User: The target is translation initiation factor IF-3 from Enterobacterales.

Target sequence: MRLTNLNGDSMGIVNLKDALTEAKACGVDLVEISPNADPPVCKIMNYGKFLYERSKTLKRQKKKQKVIHIKEIKFRPSTEEGDYKVKLRNLIRFLKEGNKVKITLRFRGREMAHQYIGRNLLLRIKQDLDTISIVEFFPTRIEGRQMVMMLSPKKI

Starting minibinder: PIYRFTEKSQYEVFDLAEKYKDDPIIVSILYELGKEQYQNPPVVYGQEDKTLIELFERVVKKLKEDDN

Predicted structure:
Amino acid sequence: MRLTNLNGDSMGIVNLKDALTEAKACGVDLVEISPNADPPVCKIMNYGKFLYERSKTLKRQKKKQKVIHIKEIKFRPSTEEGDYKVKLRNLIRFLKEGNKVKITLRFRGREMAHQYIGRNLLLRIKQDLDTISIVEFFPTRIEGRQMVMMLSPKKI
Amino acid sequence: PIYRFTEKSQYEVFDLAEKYKDDPIIVSILYELGKEQYQNPPVVYGQEDKTLIELFERVVKKLKEDDN
């Protein structure tokens, strides 16, 4: 792996064991930034501090911009057609206003055995909104009795 | 411990964002951090016995302290 030390200096190509030993000696973390690179690119850093510095940058950027809200709409796996169309209309409005949408499917009891119904509903919503949205997160399974999809507005 | 942002991590971000729902900027930062991690998740060999979501919350708490 190609290793950058805590000071930002390149240490060349080292094996994982030596990189972990160096990170432990510094009392910080080893972060494999580009695991798919050949060789993988790694950096010794305090990962918590990195996240904090990144969050400060994001905070400054977001204070200069219009606040983007995340609007949540809840569905049931068995949502009937009339209710679907009302909720879809609201999703369209939220996206056109420049907001992200969080679409939450809540599963109850026996519905847990029929995950495919929920997946198919999310796929329908994705397709119906395909021209005005980008999928930021699509679930592969039920987690904590819910499936959540995140959409952001398309820039036109 | 070894951590990498996964689908479960995304649901943990949803839960953490609900905890801070009265601060839209903090919520937006949490979602943006999660989005960046989900799209290109690094492998982290952490020295602390902490989870990734605990690191996110530490960051958020520090951000709120900076405002005060």
């Amino acid at each position: 792996m190609r290793l950058t030390n805590l000071n930002g200096d390149s240490m060349g190509i080292v094996n994982l064991k030596d990189a972990l030993t160096e990170a432990k000696a510094c009392g910080v973390d080893l972060v494999e930034i580009s695991p798919n690179a050949d060789p993988p690119v790694c950096k010794i850093m305090n990962y918590g501090k990195f996240l904090y510095e990144r969050s400060k940058t994001l905070k400054r950027q977001k204070k200069k911009q219009k606040v983007i809200h995340i609007k949540e709409i809840k569905f049931r796996p068995s949502t009937e057609e009339g209710d679907y169309k009302v909720k879809l209309r609201n999703l369209i409005r939220f996206l056109k206003e420049g907001n992200k949408v969080k679409i939450t499917l809540r599963f109850r009891g026996r519905e847990m055995a029929h995950q495919y119904i929920g997946r198919n509903l999310l796929l329908r919503i994705k397709q119906d909104l395909d021209t005005i949205s980008i999928v930021e997160f699509f679930p592969t399974r039920i987690e904590g009795r819910q499936m959540v999809m995140m959409l952001s507005p398309k820039k036109i | 411990p070894i951590y990498r942002f996964t689908e479960k991590s995304q649901y943990e971000v949803f839960d953490l964002a609900e905890k801070y729902k009265d601060d839209p900027i903090i919520v937006s930062i949490l979602y943006e951090l999660g989005k960046e991690q989900y799209q290109n998740p690094p492998v982290v060999y952490g020295q602390e016995d902490k989870t990734l979501i605990e690191l996110f919350e530490r960051v958020v708490k520090k951000l709120k302290e900076d405002d005060n």

All structures and binding effects here are computed, not measured.

The first step changes the binder's Phe14 to Ile and Glu36 to Arg. Phe14 rests on the target's Lys102, Phe137, Val148 and Met150, and Glu36 forms a salt bridge with its Arg54. What happens?

Model: The design is predicted to bind much more weakly, so the starting binder remains the parent, the best design so far. Ile14 keeps only target Val148, and Arg36 puts a positive charge beside target Arg54. Lost packing and repulsion could both contribute.

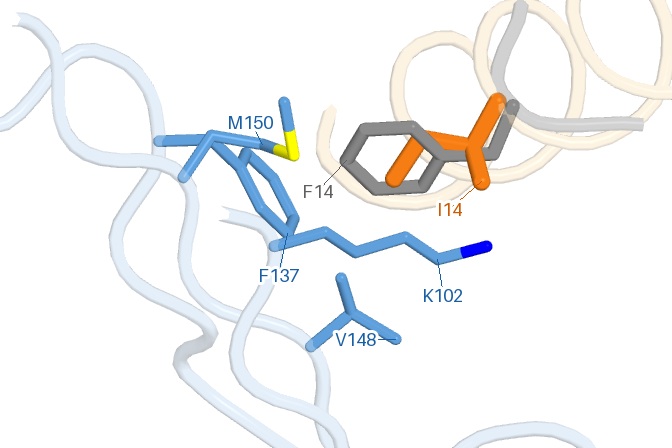
Phe14 to Ile near target Lys102, Phe137, Val148 and Met150, with the old side chain gray, the new one orange and target residues blue. These views use one predicted model apiece and draw its polar contacts as dashes; the text counts only contacts that most of the models share.

User: What about Tyr11 to Thr with Glu36 to Ala? Tyr11 touches target Phe137, Glu143, Gln146 and Val148, hydrogen-bonding to Val148's backbone. Glu36 pairs with target Arg54.

Model: This pair is predicted to bind more weakly and is dropped. Thr11 reaches only target Glu143, and Ala36 cannot form the salt bridge. Both are probably too short for their partners.

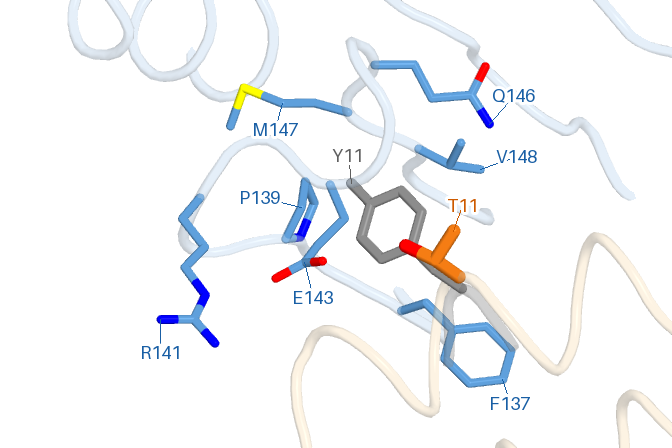
Tyr11 to Thr near target Phe137, Glu143, Gln146 and Val148.

User: Next come Asn40 to Pro and Tyr45 to Leu. Asn40 has no lasting target contact. Tyr45 lies against target Leu16, Leu20 and Leu30, with a backbone hydrogen bond to Leu30.

Model: Predicted binding is much weaker, and the parent stays. Leu45 keeps the backbone bond and touches target Leu30 and Glu32, but leaves Leu16 and Leu20. That hydrophobic patch may need a larger side chain, though Pro40, still without contacts, could strain its loop.

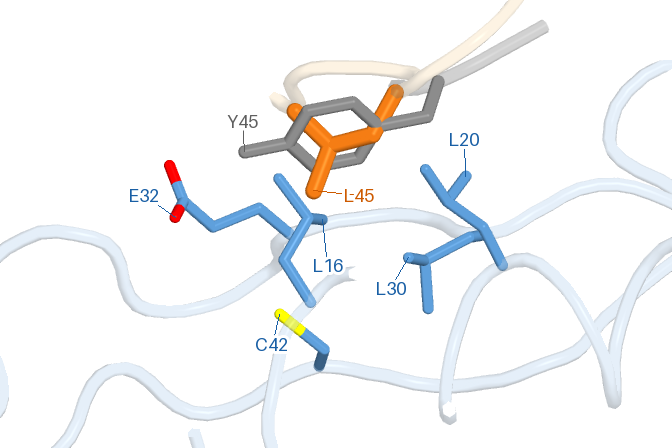
Tyr45 to Leu near target Leu16, Leu20, Leu30 and Glu32.

User: And Tyr38 to Arg alone? The tyrosine leans on target Phe137.

Model: This design is predicted to bind more tightly and becomes the parent. Arg38 retains the contact and adds a hydrogen bond to the backbone of target Glu136. Its long side chain apparently provides both packing and a well-placed donor.

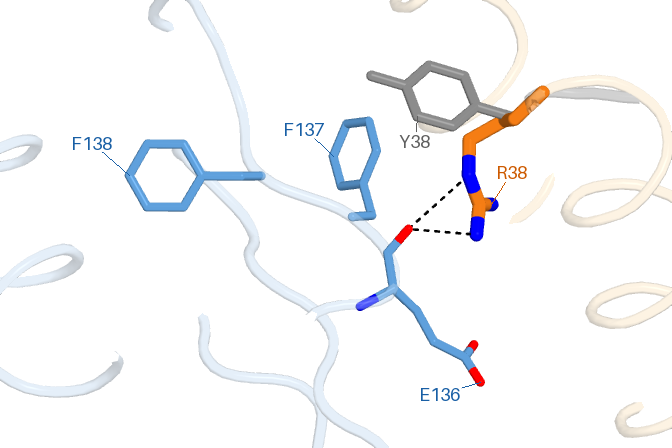
Tyr38 to Arg near target Glu136 and Phe137.

User: Now Tyr11 to Gln with Glu36 to Arg, at the residues that bond to target Val148 and Arg54, respectively?

Model: The pair is predicted to bind far more weakly and is discarded. Gln11 touches only target Glu143, losing the ring's other contacts and its hydrogen bond. Arg36 reaches target Leu58 but again sits near Arg54, where like charges probably repel.

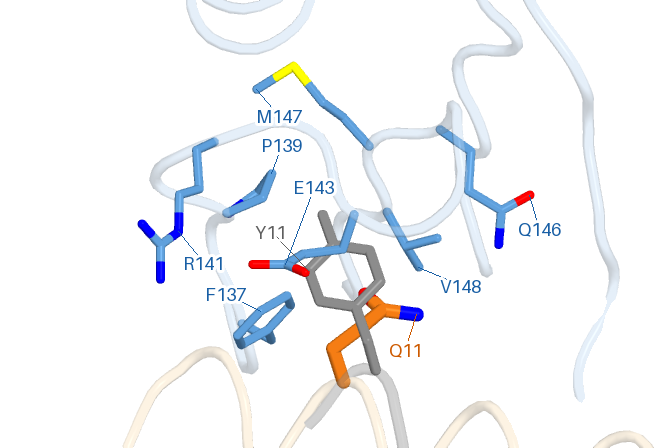
Tyr11 to Gln near target Phe137, Glu143, Gln146 and Val148.

User: Val59 sits against target Leu51 and Tyr52. How does Val59 to Glu fare?

Model: It is predicted to bind more weakly, so valine stays. Glu59 keeps both contacts and adds target Gly48, but placing a charge on this largely nonpolar surface probably costs favorable interactions with water.

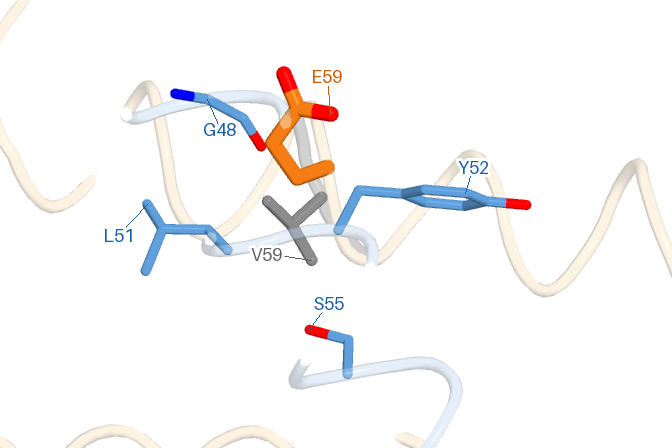
Val59 to Glu near target Gly48, Leu51 and Tyr52.

User: What of Gln10 to Met with Leu33 to Tyr? Gln10 touches target Phe137, and Leu33 target Leu58.

Model: Much weaker binding is predicted, and neither edit is kept. Met10 still meets Phe137. Tyr33 trades Leu58 for hydrogen bonds to target Ser55 and the backbone of Leu51, while the binder's Glu32 loses its salt bridge to target Lys100. The ring may fit poorly between the helices.

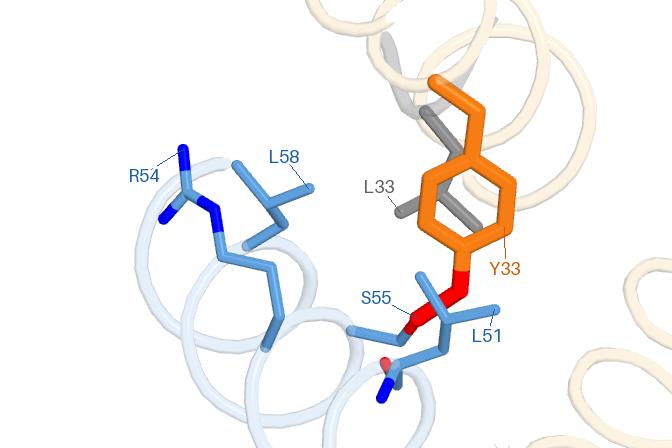
Leu33 to Tyr near target Leu51, Ser55 and Leu58.

User: Then Gln37 to Leu with Tyr45 to Val? Gln37 hydrogen-bonds to target Tyr47, and Tyr45 covers the target's three leucines.

Model: The parent stays, as this design is predicted to bind more weakly. Leu37 cannot make the hydrogen bond. Val45 keeps its backbone bond but packs only against target Leu20. Either loss could matter.

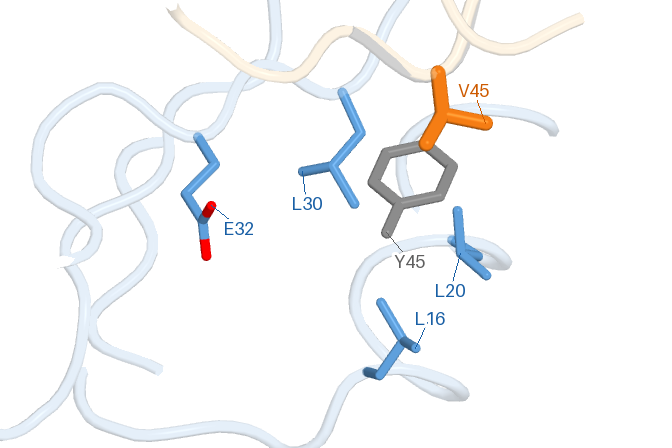
Tyr45 to Val near target Leu16, Leu20 and Leu30.

User: Consider Tyr45 to Leu, at that same patch, with Gln47 to Trp. The binder's Gln47 touches target Val28 and hydrogen-bonds to its backbone and to Asp29.

Model: This combination is predicted to bind much more weakly and is set aside. Leu45 misses target Leu20. Trp47 bonds to target Asp29 and touches target Tyr47, but abandons Val28. Contacts of the binder's Tyr11 and Phe14 also slip, suggesting a wider shift.

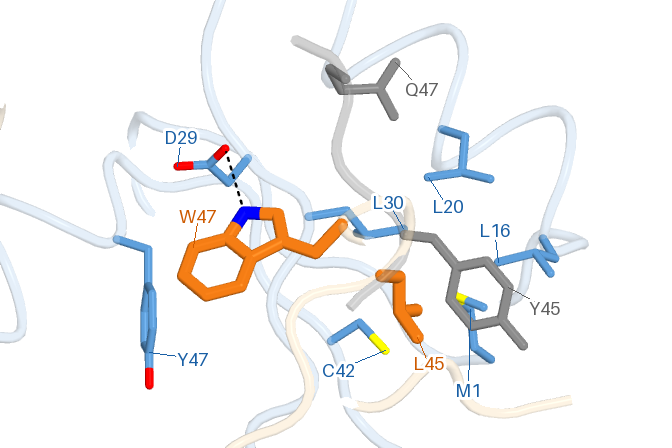
Tyr45 to Leu and Gln47 to Trp near target Leu16, Leu20, Asp29, Leu30 and Tyr47, with the old binder overlaid on the new pose.

User: How about Ile29 to Thr and Pro42 to Ile? Ile29 contacts target Ser55, Leu58, Lys59 and Lys62. Pro42 only grazes target Val31, Glu32 and Tyr47.

Model: Predicted binding is about the same, so the parent stands. Thr29 loses only Lys62, while Ile42 settles against target Ile33 and Tyr47. The edits may be individually mild or may offset each other.

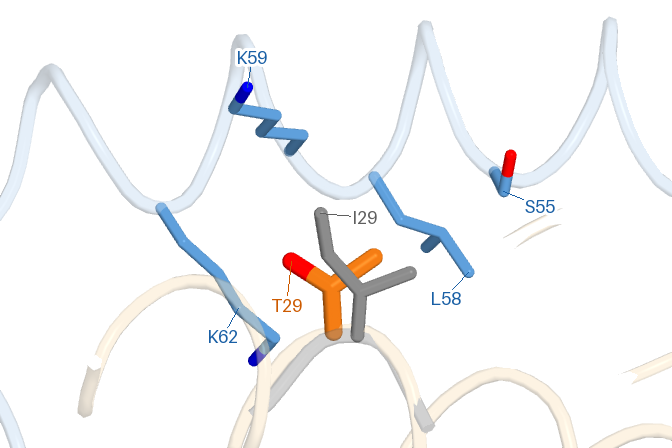
Ile29 to Thr near target Ser55, Leu58, Lys59 and Lys62.

User: And Phe14 to Ile with Tyr31 to Met? Phe14 covers target Lys102, Phe137, Val148 and Met150, and Tyr31 touches target Ile70 and Met150.

Model: They are predicted to bind far more weakly and are not kept. Met31 preserves both contacts, whereas Ile14 loses target Phe137, as it did before. The missing ring-to-ring contact is a plausible cause, though Met31 may contribute.

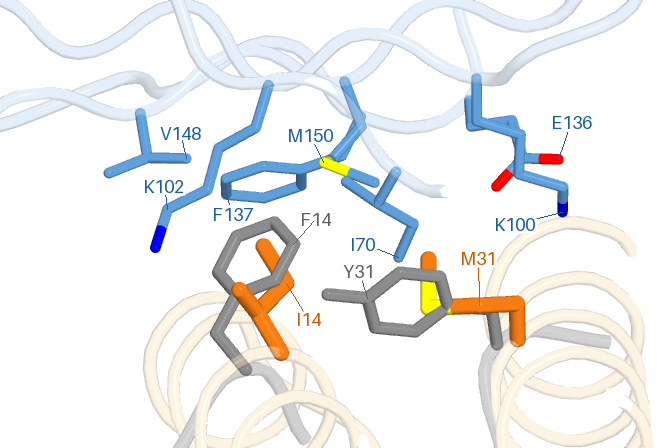
Phe14 to Ile and Tyr31 to Met near target Ile70, Lys102, Phe137, Val148 and Met150.

User: What follows from Arg4 to Phe with Leu33 to Lys? Arg4 just brushes target Pro35, and Leu33 rests on target Leu58.

Model: The design is predicted to bind much more weakly and is dropped. Its placement is too uncertain to assign contacts. A lysine near target Leu58 and Arg54 could be unfavorable, but that is conjecture.

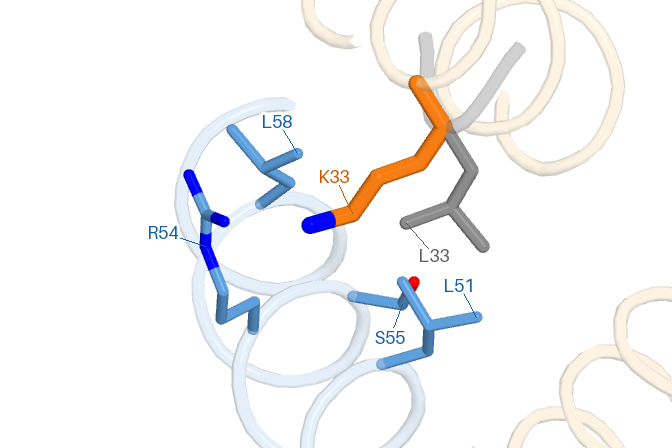
Leu33 to Lys near target Leu51, Arg54, Ser55 and Leu58.

User: Next are Phe14 to Trp, on the patch around target Phe137, and Val27 to Gln. Val27 scarcely reaches target Ile70.

Model: Weaker binding is predicted, leaving the parent in place. Trp14 keeps all of phenylalanine's partners, and Gln27 has no stable contact. The binder's Glu7 loses its packing against target Thr140, but the contacts offer no clear explanation.

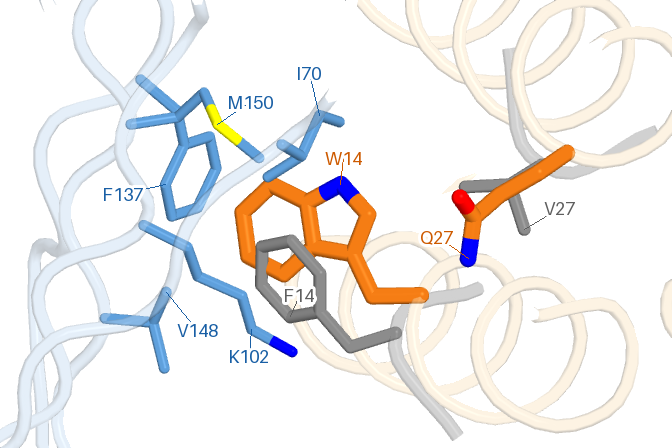
Phe14 to Trp and Val27 to Gln near target Ile70, Lys102, Phe137, Val148 and Met150.

User: Gln37 hydrogen-bonds to target Tyr47. What does Gln37 to Glu do?

Model: It is predicted to bind about as tightly, and the parent is retained. Glu37 keeps the bond, presumably because either side chain can accept it from the tyrosine hydroxyl.

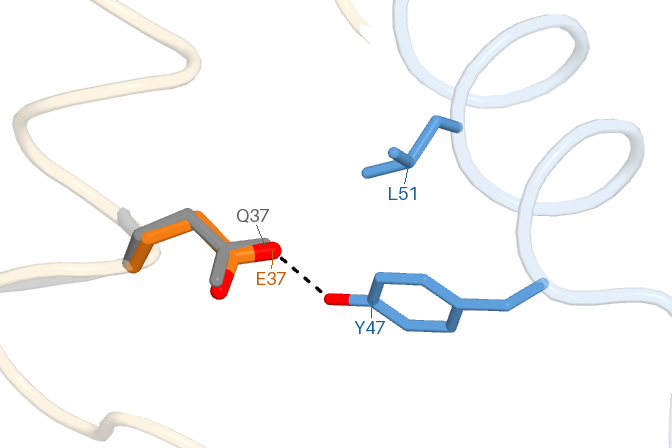
Gln37 to Glu near target Tyr47 and Leu51.

User: And Glu32 to Ser with Asp67 to Asn? The binder's Glu32 touches target Leu58 and pairs with Lys100, while Asp67 pairs with target Lys59.

Model: Predicted binding hardly changes, so the parent stays. Ser32 keeps Leu58 and hydrogen-bonds to target Lys62, and Asn67 hydrogen-bonds to Lys59. Those bonds, plus a new salt bridge from Arg38 to target Glu136, may compensate for the lost charge pairs.

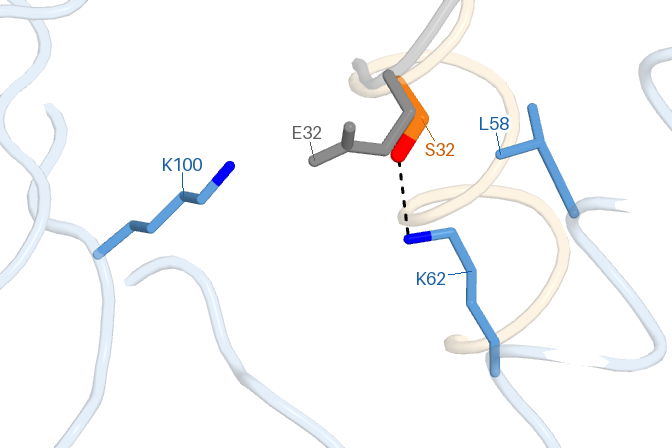
Glu32 to Ser near target Leu58, Lys62 and Lys100.

User: What about Gln47 to Glu, where the glutamine bonds to target Val28 and Asp29?

Model: It is predicted to bind much as the parent does and is not adopted. Glu47 still touches Val28 and bonds to Asp29 through its own backbone. The lost hydrogen bond to Val28 seems dispensable.

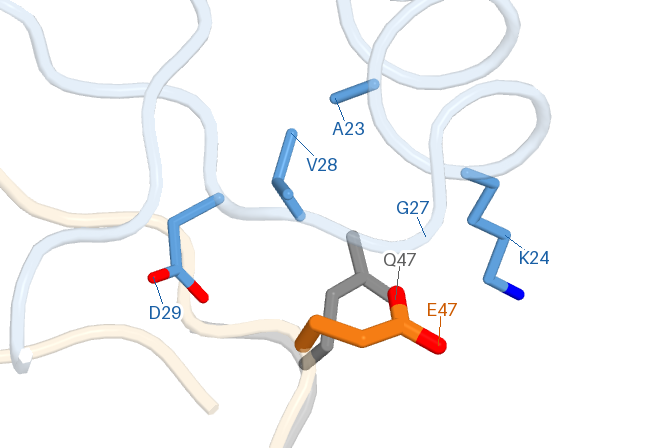
Gln47 to Glu near target Val28 and Asp29.

User: Now Val43 to Ile with Gly46 to Pro? Val43 touches target Glu32 and shares a backbone hydrogen bond with it. Gly46 barely meets target Asp29.

Model: Together they are predicted to bind more tightly, giving a new parent. Ile43 keeps its contacts and reaches target Pro35, and Tyr45 gains a hydrogen bond to target Glu32. Pro46 adds no contact but may stiffen the loop, so either edit could be responsible.

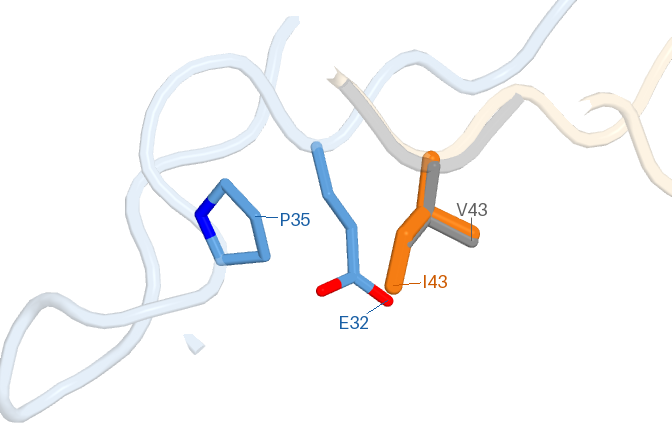
Val43 to Ile near target Glu32 and Pro35.

User: How do Arg4 to Tyr and Glu32 to Asp fare? Arg4 has no persistent contact in this parent, and the binder's Glu32 meets target Leu58 and Lys100.

Model: Tighter binding is predicted, and both edits are carried forward. Asp32 keeps Leu58 and forms salt bridges with both target Lys62 and Lys100, while Tyr4 stays clear. The shorter acid may sit better between the lysines, although glutamate also reaches Lys62 in several variants, and Tyr4 could act indirectly.

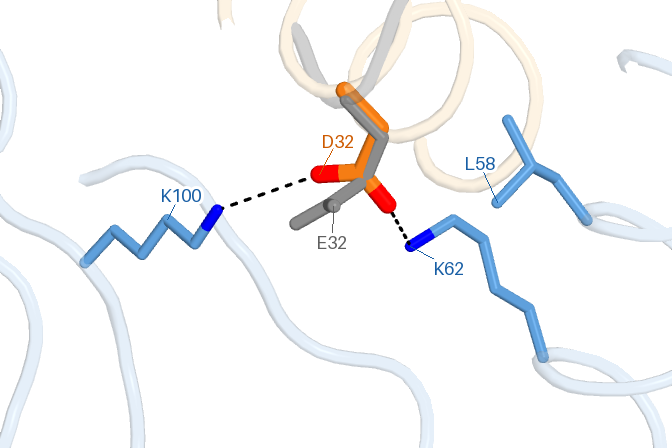
Glu32 to Asp near target Leu58, Lys62 and Lys100.

User: And Leu33 to Met with Val44 to Met? Leu33 touches target Leu58, and Val44 target Val31 and Tyr47.

Model: The pair is predicted to bind more weakly, so the parent holds. Met33 moves from Leu58 to target Leu51. Met44 adds target Asp29, but Tyr45 loses its bond to target Glu32. The longer, flexible side chains may fit less snugly.

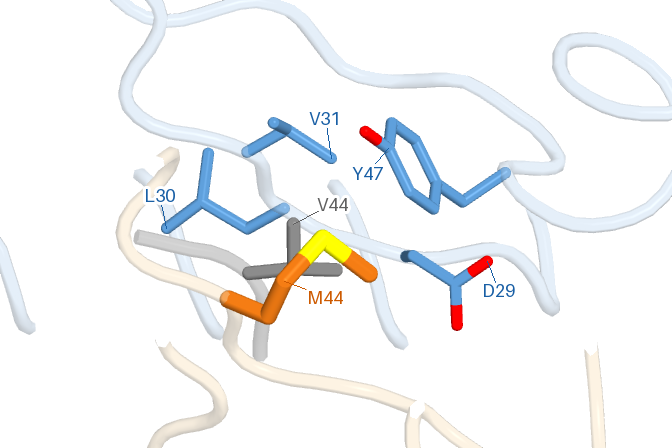
Val44 to Met near target Asp29, Val31 and Tyr47.

User: Which design is best overall?

Model: The one combining Arg4 to Tyr, Glu32 to Asp, Tyr38 to Arg, Val43 to Ile and Gly46 to Pro. It is predicted to bind much more tightly than the start, with a confidently modelled interface.

Final sequence: PIYYFTEKSQYEVFDLAEKYKDDPIIVSILYDLGKEQRQNPPIVYPQEDKTLIELFERVVKKLKEDDN

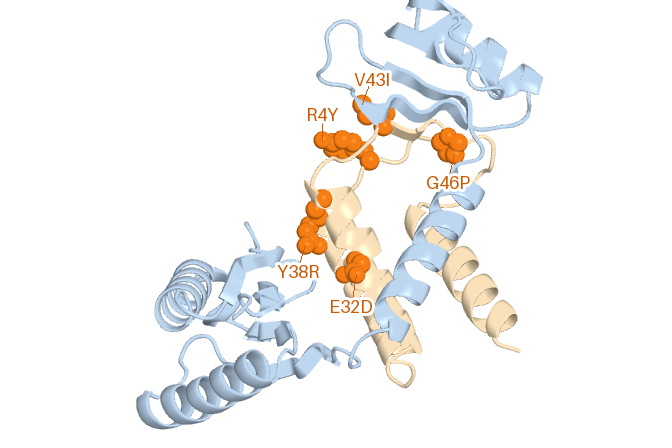
The final complex, with the target pale blue, the binder pale orange and side chains that differ from the start as orange spheres.

User: What does this target want from a binder?

Model: The predictions favor Tyr11 and Phe14 on the target surface around Phe137 and Val148, and Tyr45 on its leucine patch, with binder residues 43 and 45 bonding backbone to backbone with the target's strand. They also favor Leu33 against target Leu58, Ile43 near target Pro35 and nonpolar Val59 against target Leu51 and Tyr52.

Among polar positions, they favor Arg38 reaching target Glu136, Asp32 between target Lys62 and Lys100, Glu36 opposite target Arg54, and a hydrogen-bond acceptor at 37. Binder position 47 accepts glutamine or glutamate.

They argue against shrinking the aromatics at 11, 14 and 45, enlarging Phe14, replacing Leu33, or placing a positive charge at 36 or a negative one at 59. Of these preferences, only those at 37, 38, 47 and 59 are tested by single edits, so the rest are less certain.